A minibinder for an Actinoplanes STAS domain-containing protein

The binder covers a largely hydrophobic surface formed by two helices and nearby loops of a STAS domain-containing protein from Actinoplanes. It has 69 residues and faces this surface with its third and fourth helices. All structures and changes in binding described here are computed, not measured.

Target sequence: MVVERTPESCLRVQVTRTGPALVCIAVAGELDLDTAGVLAGRVRDALGLIQPDTMLLDLEKLEFIDVAGVRTLYELHAAAAAVDCTLVIRHAPRTTRWILSVLGLDELFALADRRQRHPEPGS

Starting binder: METIREVIERNRDRLGPRHLAFFEELARKPGPRPPLSLEERLELAEILLQGNDGEREAAAEIMEAYRNQ

Each trial makes substitutions in the parent sequence, the best binder so far, and is compared with it.

Does valine in place of Leu42, which rests on the target's Val67, Val70 and Arg71, damage binding? It does; predicted binding suffers, and the parent sequence stays. No reliable pose emerges. Valine is shorter and less suited to a helix, so it may fill this spot poorly.

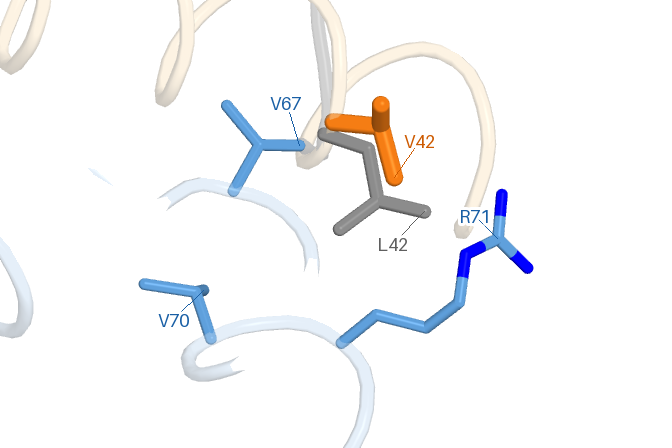
Valine in place of Leu42 near target Val67, Val70 and Arg71, with the old side chain gray, the new one orange and target residues blue. Only one of the repeated predictions is pictured each time, with dashes for its possible hydrogen bonds; a bond that most other predictions lack is treated as absent in the text.

What do aspartate in place of Glu46 and phenylalanine in place of Leu49 do to binding? Glu46 touches target Val67, while Leu49 meets target Ile65, Asp66, Val67 and Ile99. The pair erodes predicted binding and is dropped. The model cannot place this variant confidently. The ring may crowd the target's loop, or aspartate may weaken the helix.

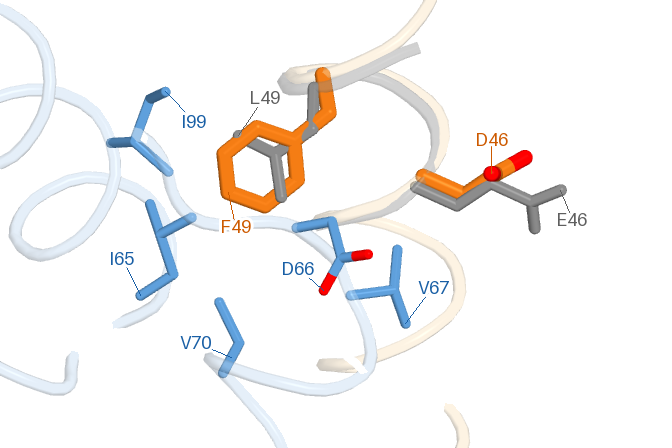
Phenylalanine at 49 and aspartate at 46, with target Ile65, Asp66, Val67 and Ile99.

How do serine in place of Arg41, which lies against target Tyr74 and Leu105, and leucine in place of Glu46, beside target Val67, change affinity? They probably raise it, by prediction, and the variant becomes the parent sequence. Ser41 keeps only Tyr74, and Leu46 still touches Val67. Removing charges from a greasy surface may help, though neither substitution can take the credit alone.

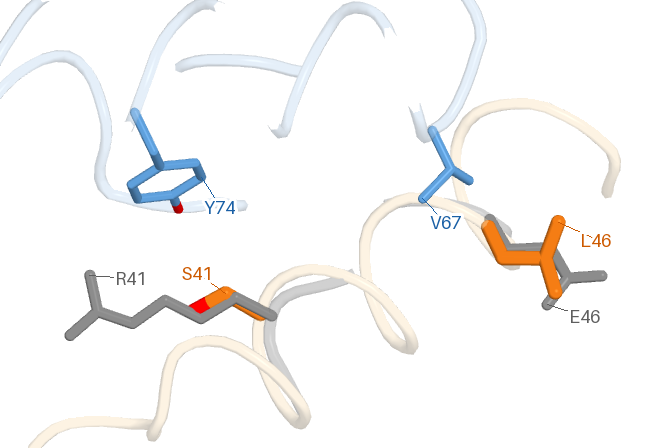
Serine at 41 and leucine at 46 near target Val67 and Tyr74, with the old binder laid onto the new pose.

True or false: threonine in place of Leu44, which touches target Leu103, and phenylalanine in place of Leu48, which nestles among target Trp98, Ile99, Val102 and Leu103, weaken binding? True; predicted binding becomes much weaker, and both are discarded. No dependable pose is found. Threonine brings a hydroxyl to a nonpolar patch, and phenylalanine may be too broad for leucine's place.

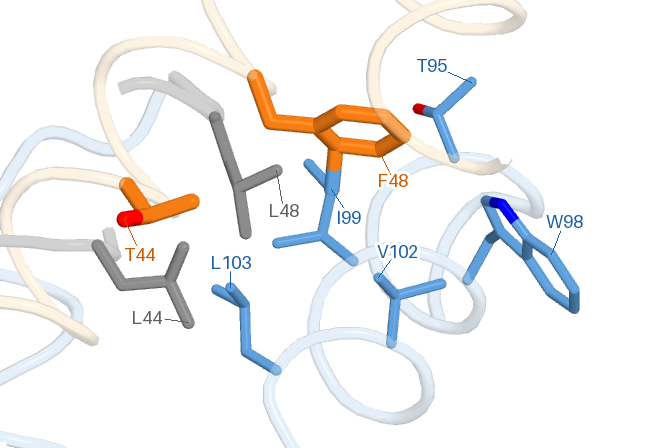
Phenylalanine at 48 and threonine at 44, with target Trp98, Ile99, Val102 and Leu103.

Does isoleucine in place of Ser41, whose only partner is target Tyr74, harm binding? It doesn't; predicted binding improves greatly, and Ile41 enters the parent sequence. It keeps Tyr74 and adds target Leu103 and Leu105. A branched hydrocarbon probably buries this hydrophobic cluster as a small polar serine cannot.

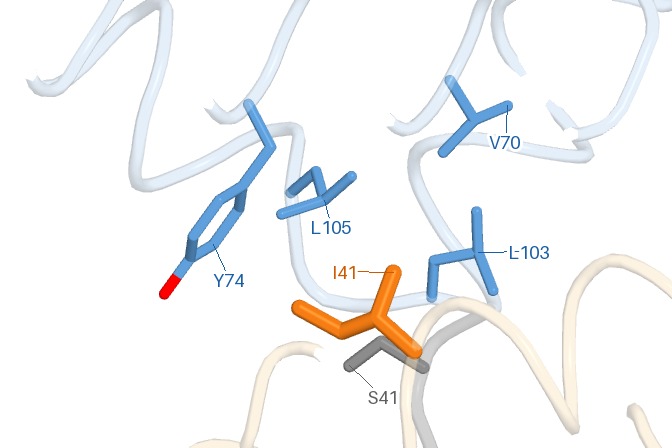
Isoleucine in place of Ser41, with target Val70, Tyr74, Leu103 and Leu105.

What happens with methionine in place of Leu38, which leans on target Tyr74, and glycine in place of Ala59, which grazes target Val102? Predicted binding erodes sharply, so the parent sequence stands. Met38 still meets Tyr74, and Gly59 has no lasting target contact. Such small contact changes hardly explain the loss; glycine may loosen the fourth helix.

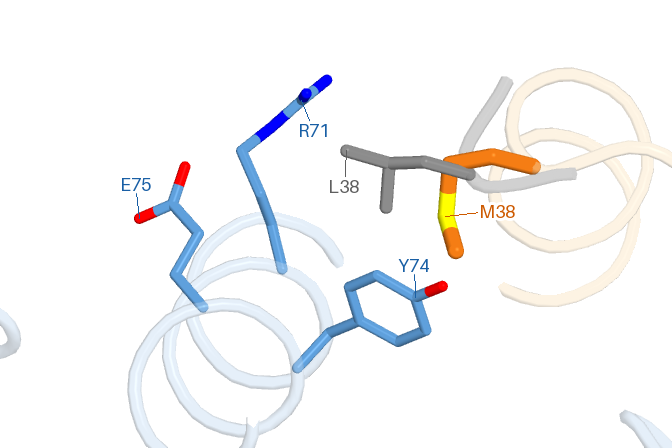
Methionine in place of Leu38, with target Arg71, Tyr74 and Glu75.

How does affinity respond to tyrosine in place of Leu42, valine in place of Leu46, phenylalanine in place of Leu48 and valine in place of Ala59? On the target, Leu42 touches Val67 and Arg71, Leu46 touches Val67, Leu48 sits in the Trp98 to Leu103 patch, and Ala59 brushes Val102. Predicted affinity falls steeply, and none is kept. The pose is uncertain. Two new rings may overfill the interface, but the blame cannot be apportioned.

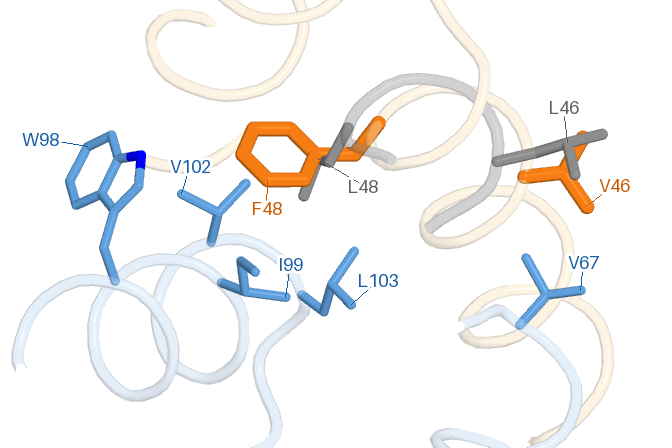
Phenylalanine at 48 and valine at 46, with target Val67, Trp98, Ile99, Val102 and Leu103.

True or false: valine in place of Ile41, which spans target Tyr74, Leu103 and Leu105, makes a weaker binder? True in the prediction, so isoleucine stays. Val41 holds both leucines but loses Tyr74. Isoleucine's extra carbon apparently lets it cover all three together.

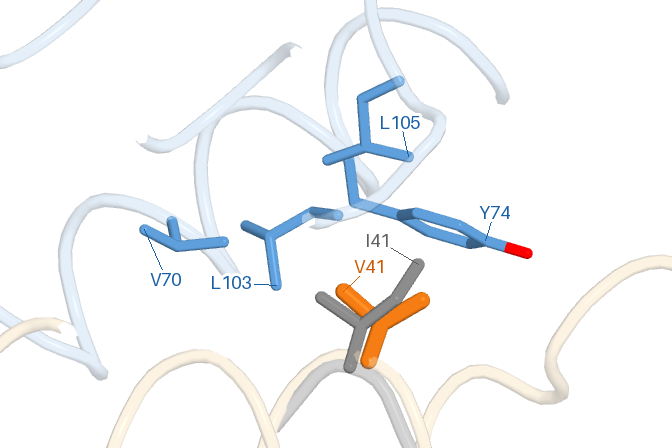
Valine in place of Ile41, with target Val70, Tyr74, Leu103 and Leu105.

Is binding damaged by phenylalanine in place of both Leu44 and Ala59, lysine in place of Leu46 and leucine in place of Arg67? Leu44 covers target Val102 and Leu103, Ala59 skims Val102, Leu46 meets target Val67, and the binder's Arg67 hydrogen-bonds to the backbone of target Ser101. It is; predicted binding suffers badly, and the set is dropped. Phe59 presses on Val102 and Lys46 keeps Val67, but Phe44 retains only Leu103, Leu67 merely brushes Ser101 and Val102, and the binder's Ala45 loses Leu103. The rings may prop the binder away from the surface.

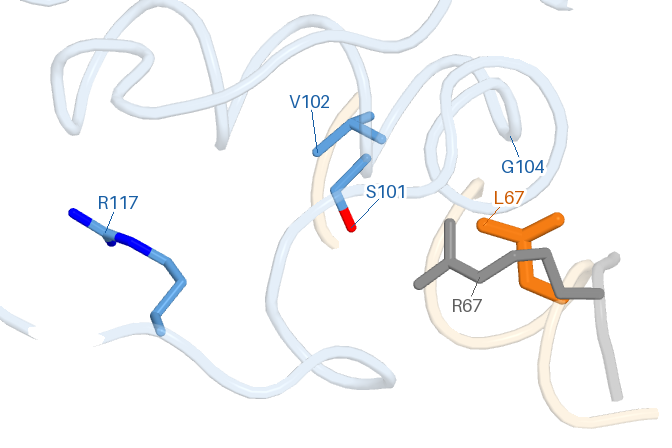
Leucine in place of the binder's Arg67, with target Ser101, Val102 and Gly104.

What is the effect of glutamate in place of Ile41, set against target Tyr74, Leu103 and Leu105, and histidine in place of Leu42, set against target Val67 and Arg71? They severely erode predicted binding and are rejected. No trustworthy pose results. Both put polar groups where hydrocarbon was, and burying glutamate's charge is likely to be costly.

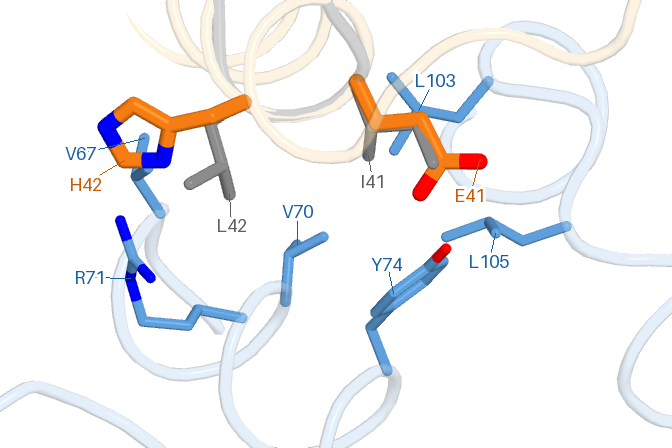
Glutamate at 41 and histidine at 42 near target Val67, Arg71, Tyr74, Leu103 and Leu105, with the variant laid onto the earlier pose.

How does methionine in place of Leu48, amid target Trp98, Ile99, Val102 and Leu103, change affinity? It probably leaves predicted affinity about unchanged, and the parent sequence keeps leucine. Met48 loses Leu103 but holds the other three. A flexible nonpolar chain of similar size seems able to adapt here.

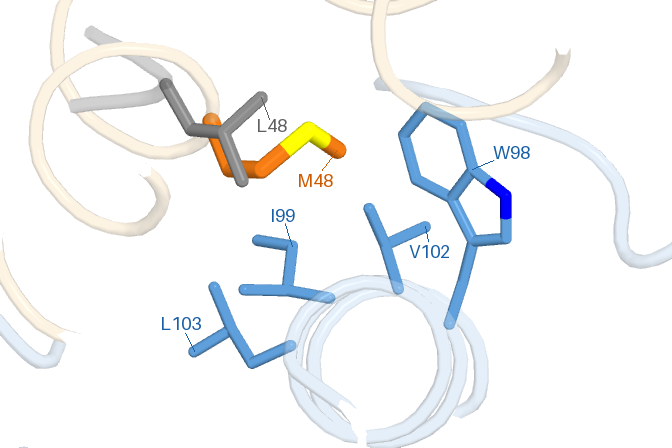
Methionine in place of Leu48, with target Trp98, Ile99, Val102 and Leu103.

True or false: glycine in place of both Leu44, on target Val102 and Leu103, and Ala45, on Leu103, weakens binding? True; the predicted loss is large, and neither is kept. Both glycines only graze Leu103, with Gly45 also brushing target Val67. The binder's Met63 gains Leu103, and its Glu64 touches Val102 and hydrogen-bonds to target Trp98. These gains apparently cannot offset lost packing and a more flexible third helix.

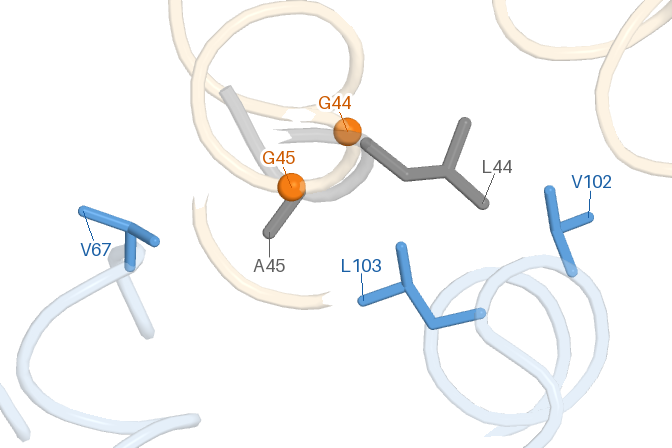
Glycine at 44 and 45, with target Val67, Val102 and Leu103.

Do tryptophan in place of Leu46, next to target Val67, and tyrosine in place of Leu48, within the target's Trp98 to Leu103 patch, hurt binding? They do; predicted binding suffers greatly, and the parent sequence remains. Trp46 keeps Val67, but Tyr48 loses target Ile99, and the binder's Leu44 and Met63 both lose target Val102. As with phenylalanine, a ring at 48 may seat poorly, although neither ring is tested alone.

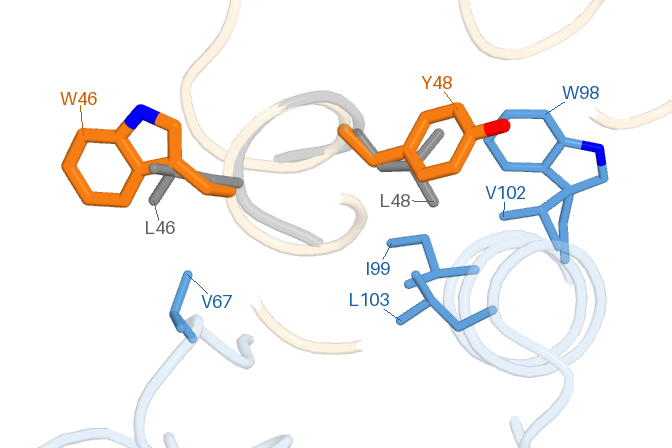
Tyrosine at 48 and tryptophan at 46, with target Val67, Trp98, Ile99, Val102 and Leu103.

What follows from alanine in place of Leu38, which rests on target Tyr74, and serine in place of Ala45, which rests on target Leu103? Predicted binding erodes heavily, and both are set aside. Ala38 makes no steady contact, Ser45 only skims target Val67, Val70 and Leu103, and the binder's Leu44 loses target Val102. Uncovering Tyr74 and putting a hydroxyl among hydrocarbons could each contribute.

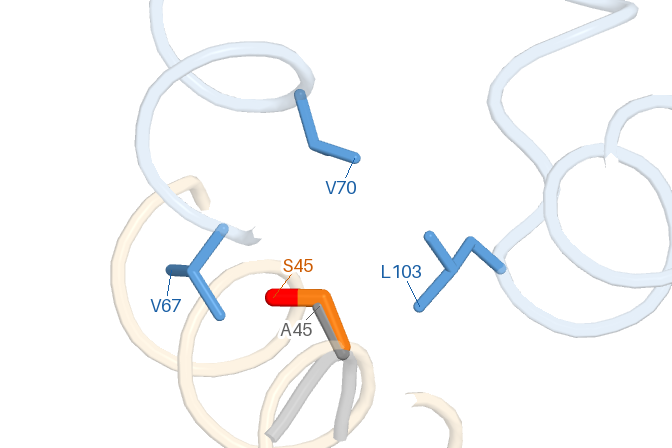
Serine in place of Ala45, with target Val67, Val70 and Leu103.

How do alanine in place of Asp13, glutamate in place of Leu46, valine in place of Leu49 and phenylalanine in place of Arg67 change affinity? Asp13, in the first helix, has no steady partner; Leu46 touches target Val67; Leu49 touches target Asp66, Val67 and Ile99; and Arg67 bonds to the backbone of target Ser101. They probably raise predicted affinity, and all four join the parent sequence. Ala13 stays clear of the target, Glu46 only grazes Val67, and Val49 keeps just Asp66. Phe67 trades the hydrogen bond for packing against target Leu103 and Gly104, while the binder's Ala45 gains Val67. The ring covering that loop is a plausible source of the gain, but it is not isolated.

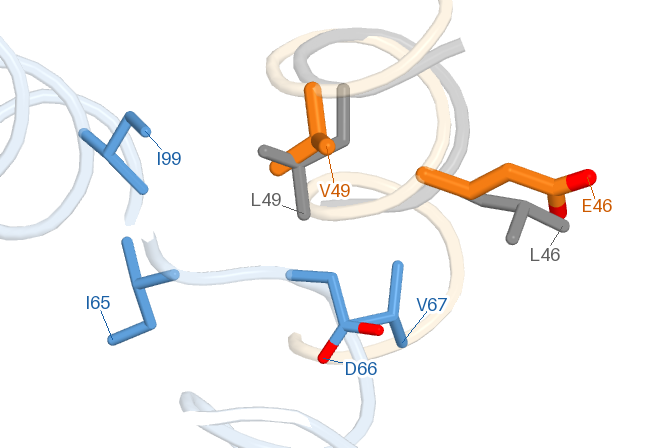
Valine at 49 and glutamate at 46, with target Ile65, Asp66, Val67 and Ile99.

True or false: alanine in place of both Leu26 and Leu48, valine in place of Leu42 and leucine in place of Met63 make a weaker binder? Leu26, in the second helix, has no regular target contact; Leu48 fills the target's Trp98 to Leu103 patch; Leu42 meets target Val67 and Arg71; and Met63 meets target Val102. True; predicted binding is far weaker, and the set is rejected. The pose is unresolved. Valine at 42 is already unfavorable alone in the starting binder, and alanine at 48 probably leaves a hollow.

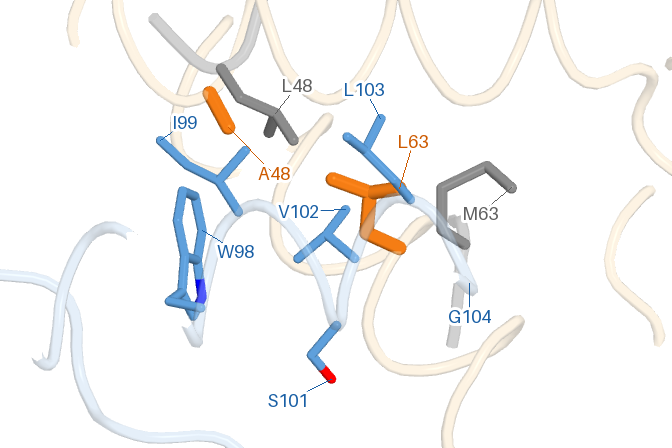
Alanine at 48 and leucine at 63 near target Trp98, Ile99, Val102 and Leu103, with the variant laid onto the earlier pose.

The best design carries Ala13, Ile41, Val49 and Phe67, with position 46 back at its original glutamate. It has a confidently modelled interface and is predicted to bind far better than the starting binder.

Final binder: METIREVIERNRARLGPRHLAFFEELARKPGPRPPLSLEEILELAEILVQGNDGEREAAAEIMEAYFNQ

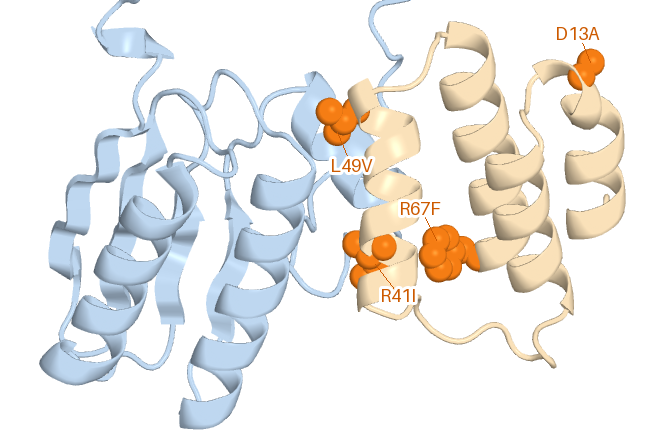
The whole final complex, with the target pale blue, the binder pale orange and side chains that differ from the start as orange spheres.

For this target, the predictions favor closely fitted nonpolar side chains along the binder's third helix. The clearest preference is isoleucine at 41, joining target Tyr74, Leu103 and Leu105. Leucine suits 42, against target Val67 and Arg71, and leucine or methionine suits 48, against target Trp98, Ile99 and Val102. Evidence from combined substitutions supports leucine at 38 over Tyr74, leucine at 44 over Val102 and Leu103, and a small alanine at 45.

In the fourth helix, Arg56 and Ala60 meet target Trp98, Met63 covers Val102, and phenylalanine at 67 lies on Leu103 and Gly104. Position 46 tolerates glutamate or leucine, and 49 tolerates valine. The predictions discourage valine at 41 or 42 and, less certainly, polar groups in the hydrophobic center, glycine in the contacting helices, and aromatic rings at 42, 44, 48 or 49.